The target is a bacterial phosphoesterase.

Target sequence: MILAVMGDSHDHRRPLVAAVKRAMDEGAQALFHLGDLVSPFMLDILKDFPSRIYLVIGNNDGDPLTVSRMIPQECPQIREYARSITVDIEDLRVAAFHYPTFARSIAACGDFQIVLYGHTHKFSERRIGDTLLLNPGDLMGLHEEMSFCLIDTETMEVRRLFVS

Starting minibinder sequence: MFSKEQQEKIYKIFKDQLKKLLDLYLKVKDKNPEKAKEYLQEFFEYYDEAYYFMYKKGFDNAKKFFEFFESLKKKINQ

Here is the predicted structure of the unmutated complex.
């Protein structure tokens, strides 16, 4: 299974559109957005992804009530919208958060195969024990070229893809 | 679901990290105000994330973690 992992899009419509389209073209069957989507209007872009979506609440997501009300009507494929997401994908336990220090703590627990985070606007791929700890970069280009990631759950390989 | 053993292991990891963040703040609070502010913000954010996780997952020691956090907060202004 291919997981798409992206975040920190901060109302940047064109990069988010490009990332979602590329994830679909690559056959992603789940999409994680790791927070700082920001405006509820950005759901309009996420709804083009036809499979399950997991949406983390980040520090700049200032209107979570509006997003929560919109999800059942506009983007019901968002299976979870929360500050802290844990989900089983096949036989893998996946956790998703916005903040790096908390994500590192969870990765160190050894209870998950994949731990995802955002916030830093910097790509990072690490292993803590047998746990993959991944930040896909951002979709605004704050510090680095804009990127997102694909994870192949059968091989546990990460592909970093750049958008413009 | 987390077993009682897993809950205690996770609780200790959260306590230790929370202590580290406070200690970093205390080391710089009179020397580098901007860095001190960053560590203190991270201290509160980490607590909030950890408590939320423990609460949502039904940890028996979430209340004990809150009490520990409250005890650490008293050192911020000392």
């Amino acid at each position: 299974m291919i997981l798409a992992v992206m975040g920190d899009s901060h109302d940047h419509r064109r990069p988010l559109v490009a990332a979602v389209k590329r994830a679909m073209d690559e056959g992603a069957q789940a999409l994680f957005h790791l927070g700082d989507l920001v405006s509820p209007f950005m759901l309009d872009i996420l709804k083009d992804f036809p499979s399950r979506i997991y949406l983390v609440i980040g520090n700049n997501d200032g209107d979570p009530l509006t997003v929560s009300r919109m999800i059942p009507q506009e983007c019901p494929q968002i299976r979870e919208y929360a500050r802290s997401i844990t989900v089983d994908i096949e036989d893998l336990r996946v956790a998703a958060f916005h903040y790096p220090t908390f994500a590192r703590s969870i990765a160190a627990c050894g209870d998950f195969q994949i731990v995802l985070y955002g916030h830093t606007h910097k790509f990072s791929e690490r292993r803590i024990g047998d746990t993959l700890l991944l930040n896909p970069g951002d979709l605004m280009g704050l510090h680095e070229e804009m990127s997102f990631c694909l994870i192949d759950t059968e091989t546990m390989e990460v592909r970093r893809l750049f958008v413009s | 679901m987390f077993s009682k053993e897993q809950q205690e292991k996770i609780y200790k990891i959260f306590k230790d990290q929370l202590k580290k963040l406070l200690d970093l703040y205390l080391k710089v609070k009179d020397k580098n105000p901007e860095k001190a502010k960053e560590y203190l913000q991270e201290f509160f954010e980490y607590y909030d994330e950890a408590y939320y996780f423990m609460y949502k997952k039904g940890f028996d020691n979430a209340k004990k973690f809150f009490e520990f956090f409250e005890s650490l907060k008293k050192k911020i202004n000392q």

Every structure and binding effect described here comes from computation, not from measurement.

## Round 1

Problem: Is a gain, a loss or no change in binding predicted from tryptophan in place of the binder's Glu49?

Solution: A loss, so the starting design remains the incumbent, the best so far. Glu49, in helix 2, forms a salt bridge with target Arg83 and rests against Tyr99 and Phe102. Tryptophan touches those residues and target His98, but cannot pair charges, and binder Tyr52 loses contact with target Ser84. The large ring may be too bulky here.

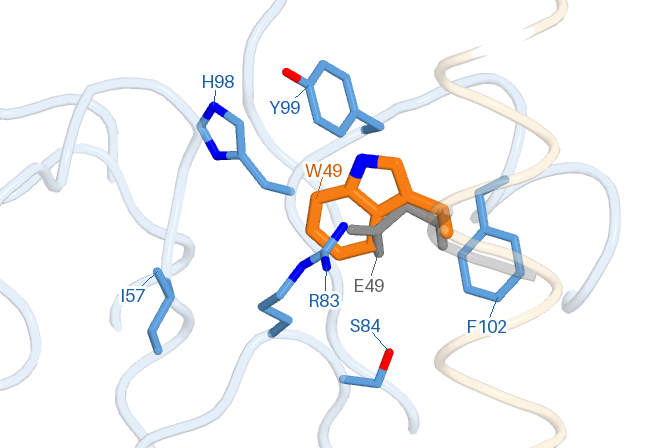
Tryptophan (orange) in place of Glu49 (gray), with target residues in blue, including Arg83, His98, Tyr99 and Phe102. The close-ups each come from a single predicted structure, whose polar contacts are dashed; the discussion ignores those that don't recur across predictions.

## Round 2

Problem: Is tyrosine in place of the binder's Ala50 an upgrade over the incumbent for predicted binding?

Solution: No, it's a downgrade, and alanine stays. Its methyl group, on helix 2, sits against target Phe102, which tyrosine only grazes. Binder Lys56 gains a salt bridge to target Glu80 and a hydrogen bond to the Ser84 backbone, but these do not compensate. A rigid ring probably fits this spot poorly.

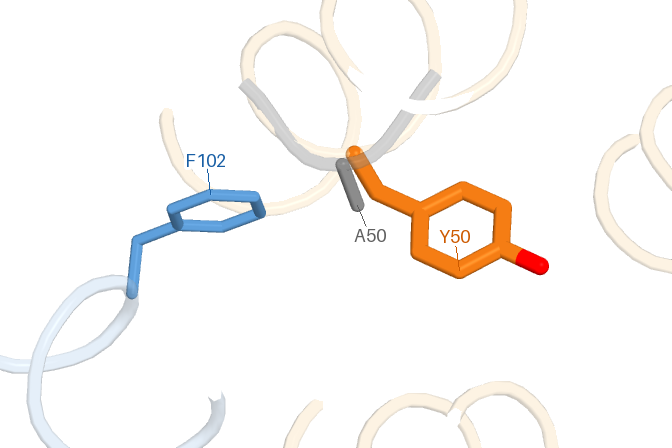
Tyrosine in place of Ala50, beside target Phe102.

## Round 3

Problem: How would you characterise the modelled binding outcome of leucine in place of the binder's Lys75?

Solution: Essentially unchanged binding, and the incumbent stands. Neither side chain makes lasting contact with the target from this helix 3 position. The binder's Lys56 again reaches target Glu80 and Ser84, with no evident benefit.

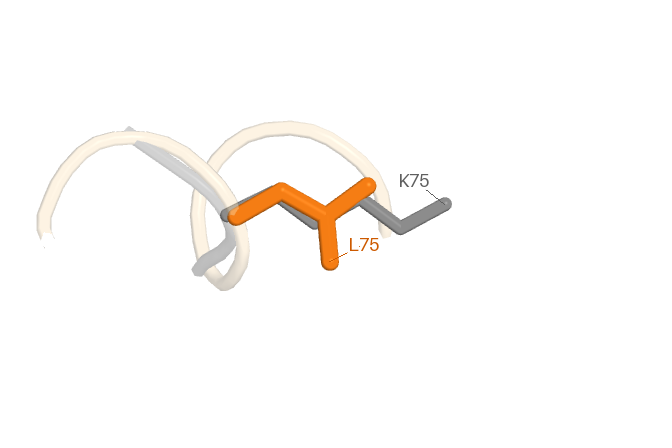
Leucine in place of Lys75, with no target residue near enough to draw.

## Round 4

Problem: In terms of predicted binding, is valine in place of the binder's Phe53 an improvement or a regression over the incumbent?

Solution: A large regression, and it is dropped. From helix 2, Phe53 nestles against a hydrophobic patch formed by target Phe97, Phe102 and Ile106. Valine reaches only Phe102, and binder Ala50 loses its own contact with that ring. Being nonpolar is apparently not enough without the size to cover the patch.

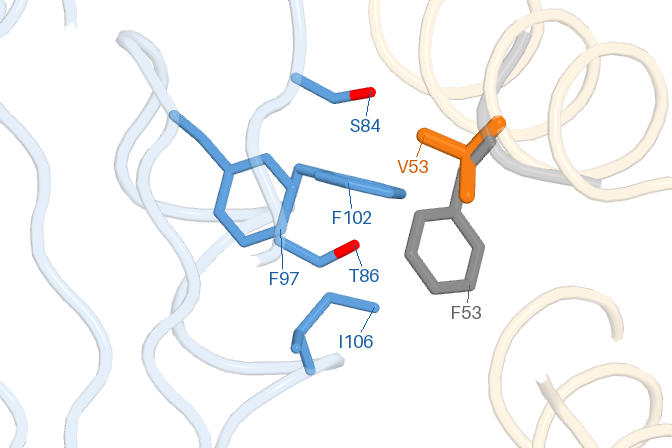
Valine in place of Phe53, near target Phe97, Phe102 and Ile106.

## Round 5

Problem: Is a gain, a loss or no change in binding expected from arginine in place of the binder's Glu49 together with glutamate in place of Ala50?

Solution: A large loss, and neither is kept. The variant cannot be placed reliably on the target, so its contacts are unknown. Arginine might repel target Arg83, the former salt bridge partner, and glutamate would bring a charge up to the nonpolar ring of target Phe102. Either or both could be responsible.

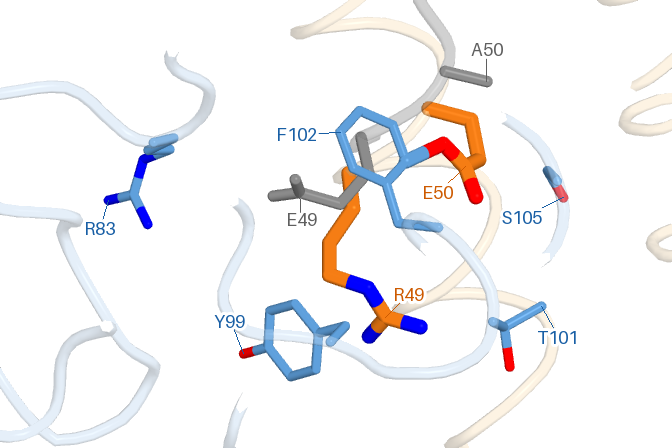
Arginine in place of Glu49 and glutamate in place of Ala50, shown with target Arg83, Tyr99 and Phe102.

## Round 6

Problem: Is leucine in place of the binder's Phe14 an upgrade over the incumbent for computed binding?

Solution: Yes, it's a large upgrade, and this variant becomes the incumbent. Phe14, in helix 1, lies against target Phe102, Ser105 and Ile106, whereas leucine touches only Phe102. The contacts alone do not explain the gain. Perhaps a smaller, still hydrophobic side chain lets the surrounding residues settle more comfortably against the target helix.

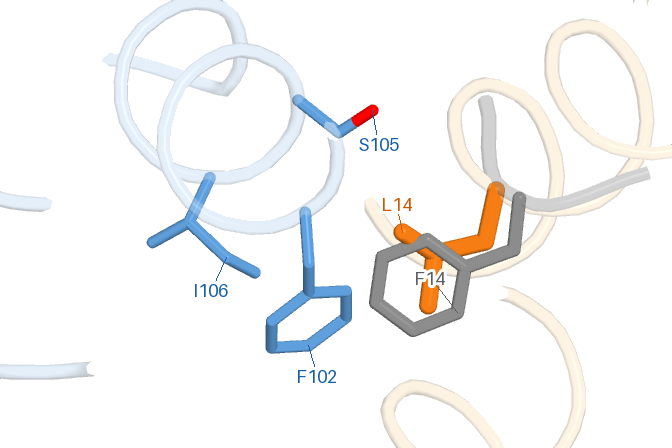
Leucine in place of Phe14, near target Phe102, Ser105 and Ile106.

## Round 7

Problem: How would you characterise the predicted binding outcome of methionine in place of the binder's Ala50?

Solution: Binding is about unchanged, so alanine remains. Methionine merely brushes target Phe102, alanine's packing partner. Binder Lys56 picks up target Glu80 and Ser84, while binder Asp48 loses its salt bridge to target Arg83. A flexible chain may be easier to accommodate here than tyrosine's ring.

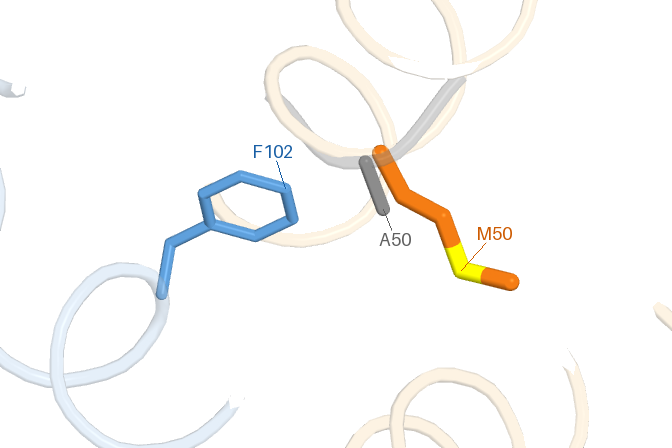
Methionine in place of Ala50, beside target Phe102.

## Round 8

Problem: In terms of modelled binding, is tyrosine in place of the binder's Phe53 an improvement or a regression?

Solution: A large regression, and phenylalanine stays. The ring still meets target Phe97, Phe102 and Ile106, although a salt bridge that the incumbent makes from Lys9 to target Asp111 disappears. A plausible cause is the added hydroxyl, which is costly to bury in a hydrophobic patch without a hydrogen bond partner.

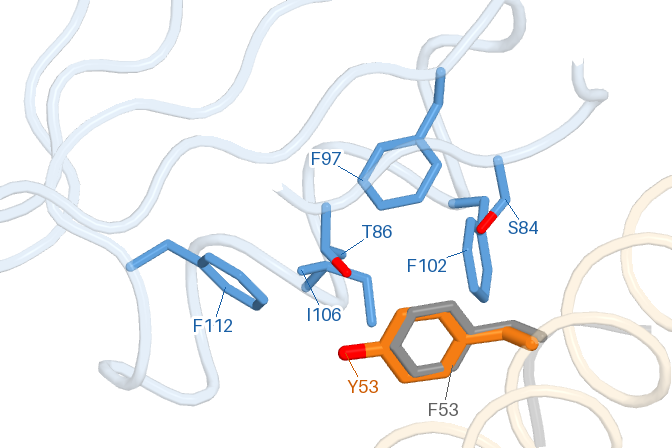
Tyrosine in place of Phe53, near target Phe97, Phe102, Ile106 and Phe112.

## Round 9

Problem: Is a gain, a loss or no change in binding predicted from phenylalanine in place of the binder's Tyr47?

Solution: A gain, and the mutation joins Leu14 in the incumbent. Neither ring at this helix 2 position touches the target consistently, so the contacts offer no explanation. Removing the hydroxyl might help the binder's own helices pack together.

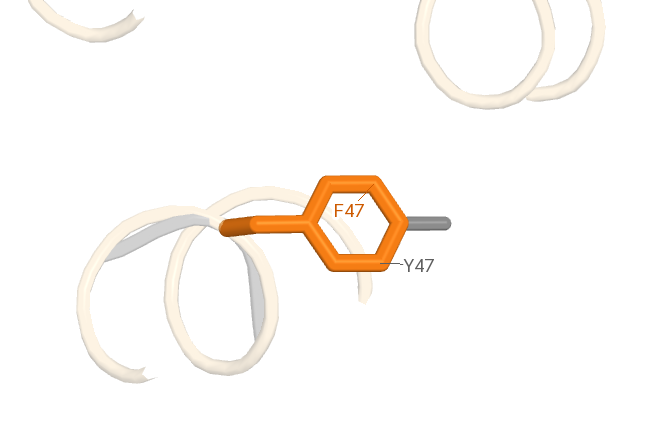
Phenylalanine in place of Tyr47, with no target residue close enough to show.

## Round 10

Problem: Is arginine in place of the binder's Lys9 an upgrade over the incumbent for expected binding?

Solution: No, it's a sideways move, and lysine is retained. From helix 1, both side chains hydrogen bond to the backbone of target Cys109 and form a salt bridge with Asp111. The two positive groups seem to do the same job.

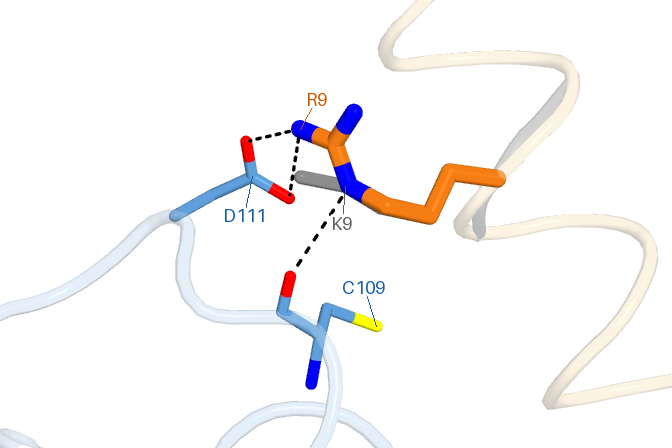
Arginine in place of Lys9, near target Cys109 and Asp111.

## Round 11

Problem: How would you characterise the computed binding outcome of methionine in place of the binder's Phe2 plus phenylalanine in place of Tyr46?

Solution: Impaired binding, so both are discarded. Phe2, in a loop, leans on target Arg93 and Phe112, while methionine keeps only Phe112. In helix 2, phenylalanine preserves Tyr46's packing against target Thr101, Phe102 and Ser105, but lacks the hydroxyl that hydrogen bonds to Ser105. Either loss could matter, and this round cannot separate them.

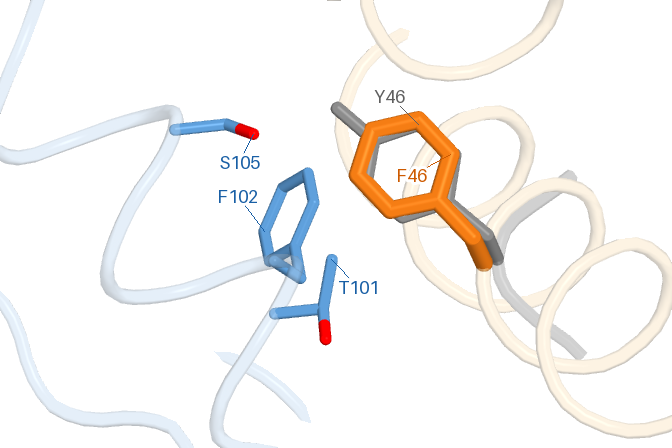
Phenylalanine in place of Tyr46, near target Thr101, Phe102 and Ser105.

## Round 12

Problem: In terms of predicted binding, is lysine in place of the binder's Phe53 an improvement or a regression?

Solution: A large regression, leaving the incumbent in place. No trustworthy bound arrangement emerges, so there are no new contacts to compare. The likely difficulty is that a charged amine replaces the ring covering target Phe97, Phe102 and Ile106, which offer no opposite charge.

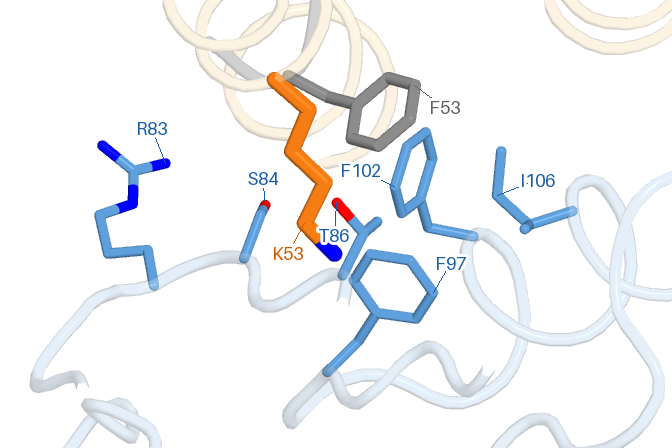
Lysine in place of Phe53, overlaid on the incumbent's pose near target Phe97, Phe102 and Ile106.

## Round 13

Problem: Is a gain, a loss or no change in binding expected from glutamate in place of the binder's Ile10?

Solution: A loss, and it is not carried forward. Both residues touch target Cys109 from helix 1, but glutamate puts a negative charge near target Asp111. Salt bridges from binder Lys9 to target Asp111 and from binder Glu49 to target Arg83 also vanish. Repulsion between the neighbouring acids is a reasonable inference.

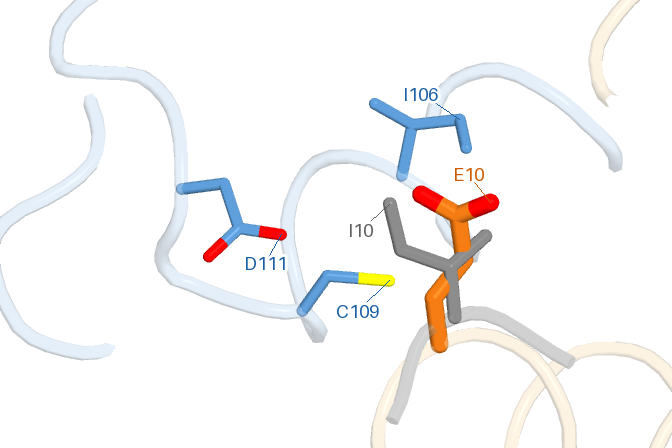
Glutamate in place of Ile10, near target Ile106, Cys109 and Asp111.

## Round 14

Problem: Is phenylalanine in place of the binder's Lys9, combined with tryptophan in place of Tyr46, an upgrade for modelled binding?

Solution: No, it's a large downgrade, and the incumbent holds. Phenylalanine rests on target Cys109 but gives up lysine's hydrogen bond and salt bridge. Tryptophan still hydrogen bonds to target Ser105 but no longer packs against it, and binder Ile13 and Gln17 lose touch with target Ser105 and Thr101, respectively. The bigger ring may crowd its neighbours, though neither mutation is tested alone.

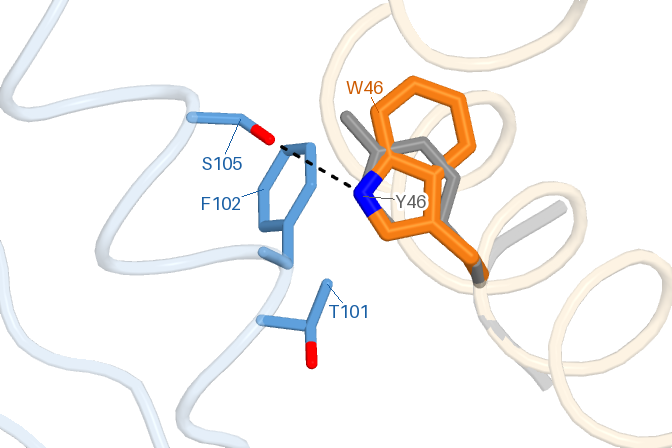
Tryptophan in place of Tyr46, near target Thr101, Phe102 and Ser105.

## Round 15

Problem: How would you characterise the predicted binding outcome of asparagine in place of the binder's Lys57?

Solution: Roughly unchanged binding, and lysine stays. Lys57, in helix 2, lies against target Thr86 and hydrogen bonds to it, while the shorter asparagine hardly reaches it. Binder Lys56 engages target Glu80 and Ser84, and binder Glu49 loses its salt bridge. These polar contacts may be minor, or the changes may cancel.

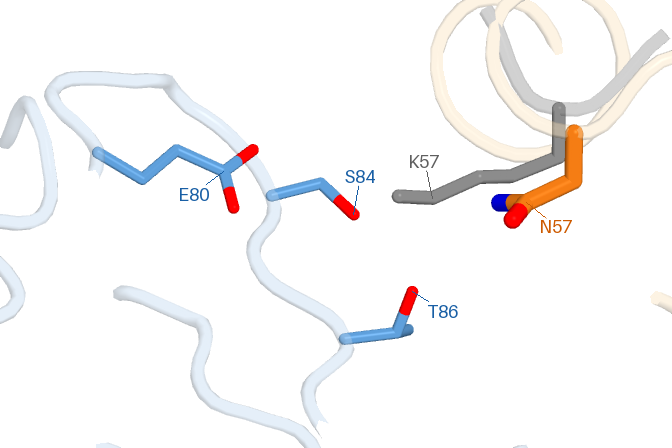
Asparagine in place of Lys57, near target Glu80, Ser84 and Thr86.

## Round 16

Problem: In terms of computed binding, is lysine in place of the binder's Tyr46 an improvement or a regression?

Solution: A large regression, so tyrosine remains. Lysine hydrogen bonds to target Ser105 and the Thr101 backbone, but the ring's packing against target Thr101, Phe102 and Ser105 is gone. Binder Ile13, Gln17 and Glu42 also lose contacts with that helix. Hydrogen bonds alone seem unable to replace the aromatic surface.

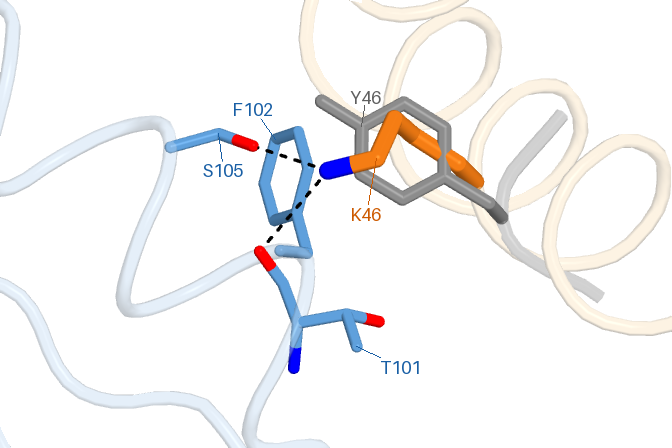
Lysine in place of Tyr46, near target Thr101, Phe102 and Ser105.

## Round 17

Problem: Is a gain, a loss or no change in binding predicted from threonine in place of the binder's Ile10 together with serine in place of Glu49?

Solution: A gain, and both enter the incumbent. Threonine keeps the contact with target Cys109 without bringing a charge near Asp111. Serine still touches target Phe102 but gives up the salt bridge to Arg83. Binder Glu45 now reaches target Tyr99, and binder Lys9 trades its salt bridge for packing against target Cys109. Smaller neutral side chains may ease the fit, but neither mutation can be credited alone.

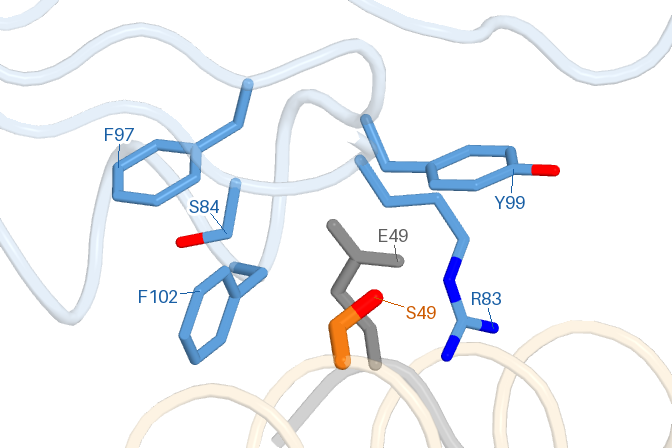
Serine in place of Glu49, near target Arg83, Tyr99 and Phe102.

## What the predictions favor

The overall best design carries Thr10, Leu14, Phe47 and Ser49. It is predicted to bind far better than the starting design, and its interface is modelled with confidence.

Final sequence: MFSKEQQEKTYKILKDQLKKLLDLYLKVKDKNPEKAKEYLQEFFEYFDSAYYFMYKKGFDNAKKFFEFFESLKKKINQ

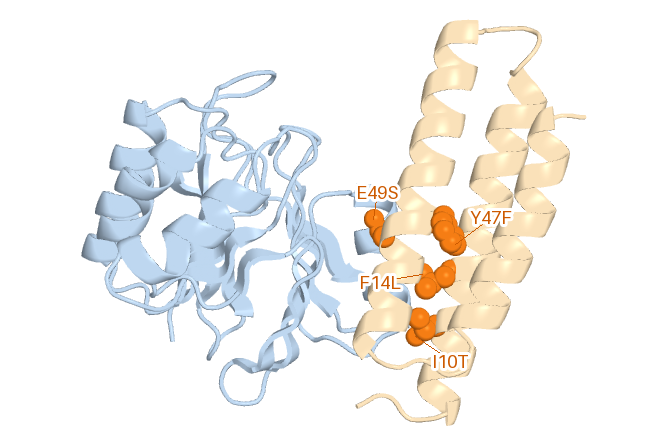
The final complex, with the target in pale blue, the binder in pale orange and side chains that differ from the start as orange spheres.

The predictions favor a binder that covers target Phe97 and the helical surface from Thr101 to Cys109 with closely fitted side chains. Binder positions 53 and 46 appear to carry the interface, with phenylalanine at 53 on the hydrophobic patch and tyrosine at 46 supplying both packing and a hydrogen bond to target Ser105. Leucine is strongly preferred to phenylalanine at binder position 14, and phenylalanine to tyrosine, more modestly, at 47, which makes no lasting target contact.

Around this core, the favored binder has lysine or arginine at 9, an uncharged residue at 10 and small residues at 49 and 50, although methionine is tolerated at 50. The salt bridge from position 49 appears dispensable. The predictions argue against shrinking Phe53 or adding a hydroxyl or charge there, trading the ring at 46 for lysine, putting bulky aromatics at 49 or 50, and bringing an acid close to target Asp111.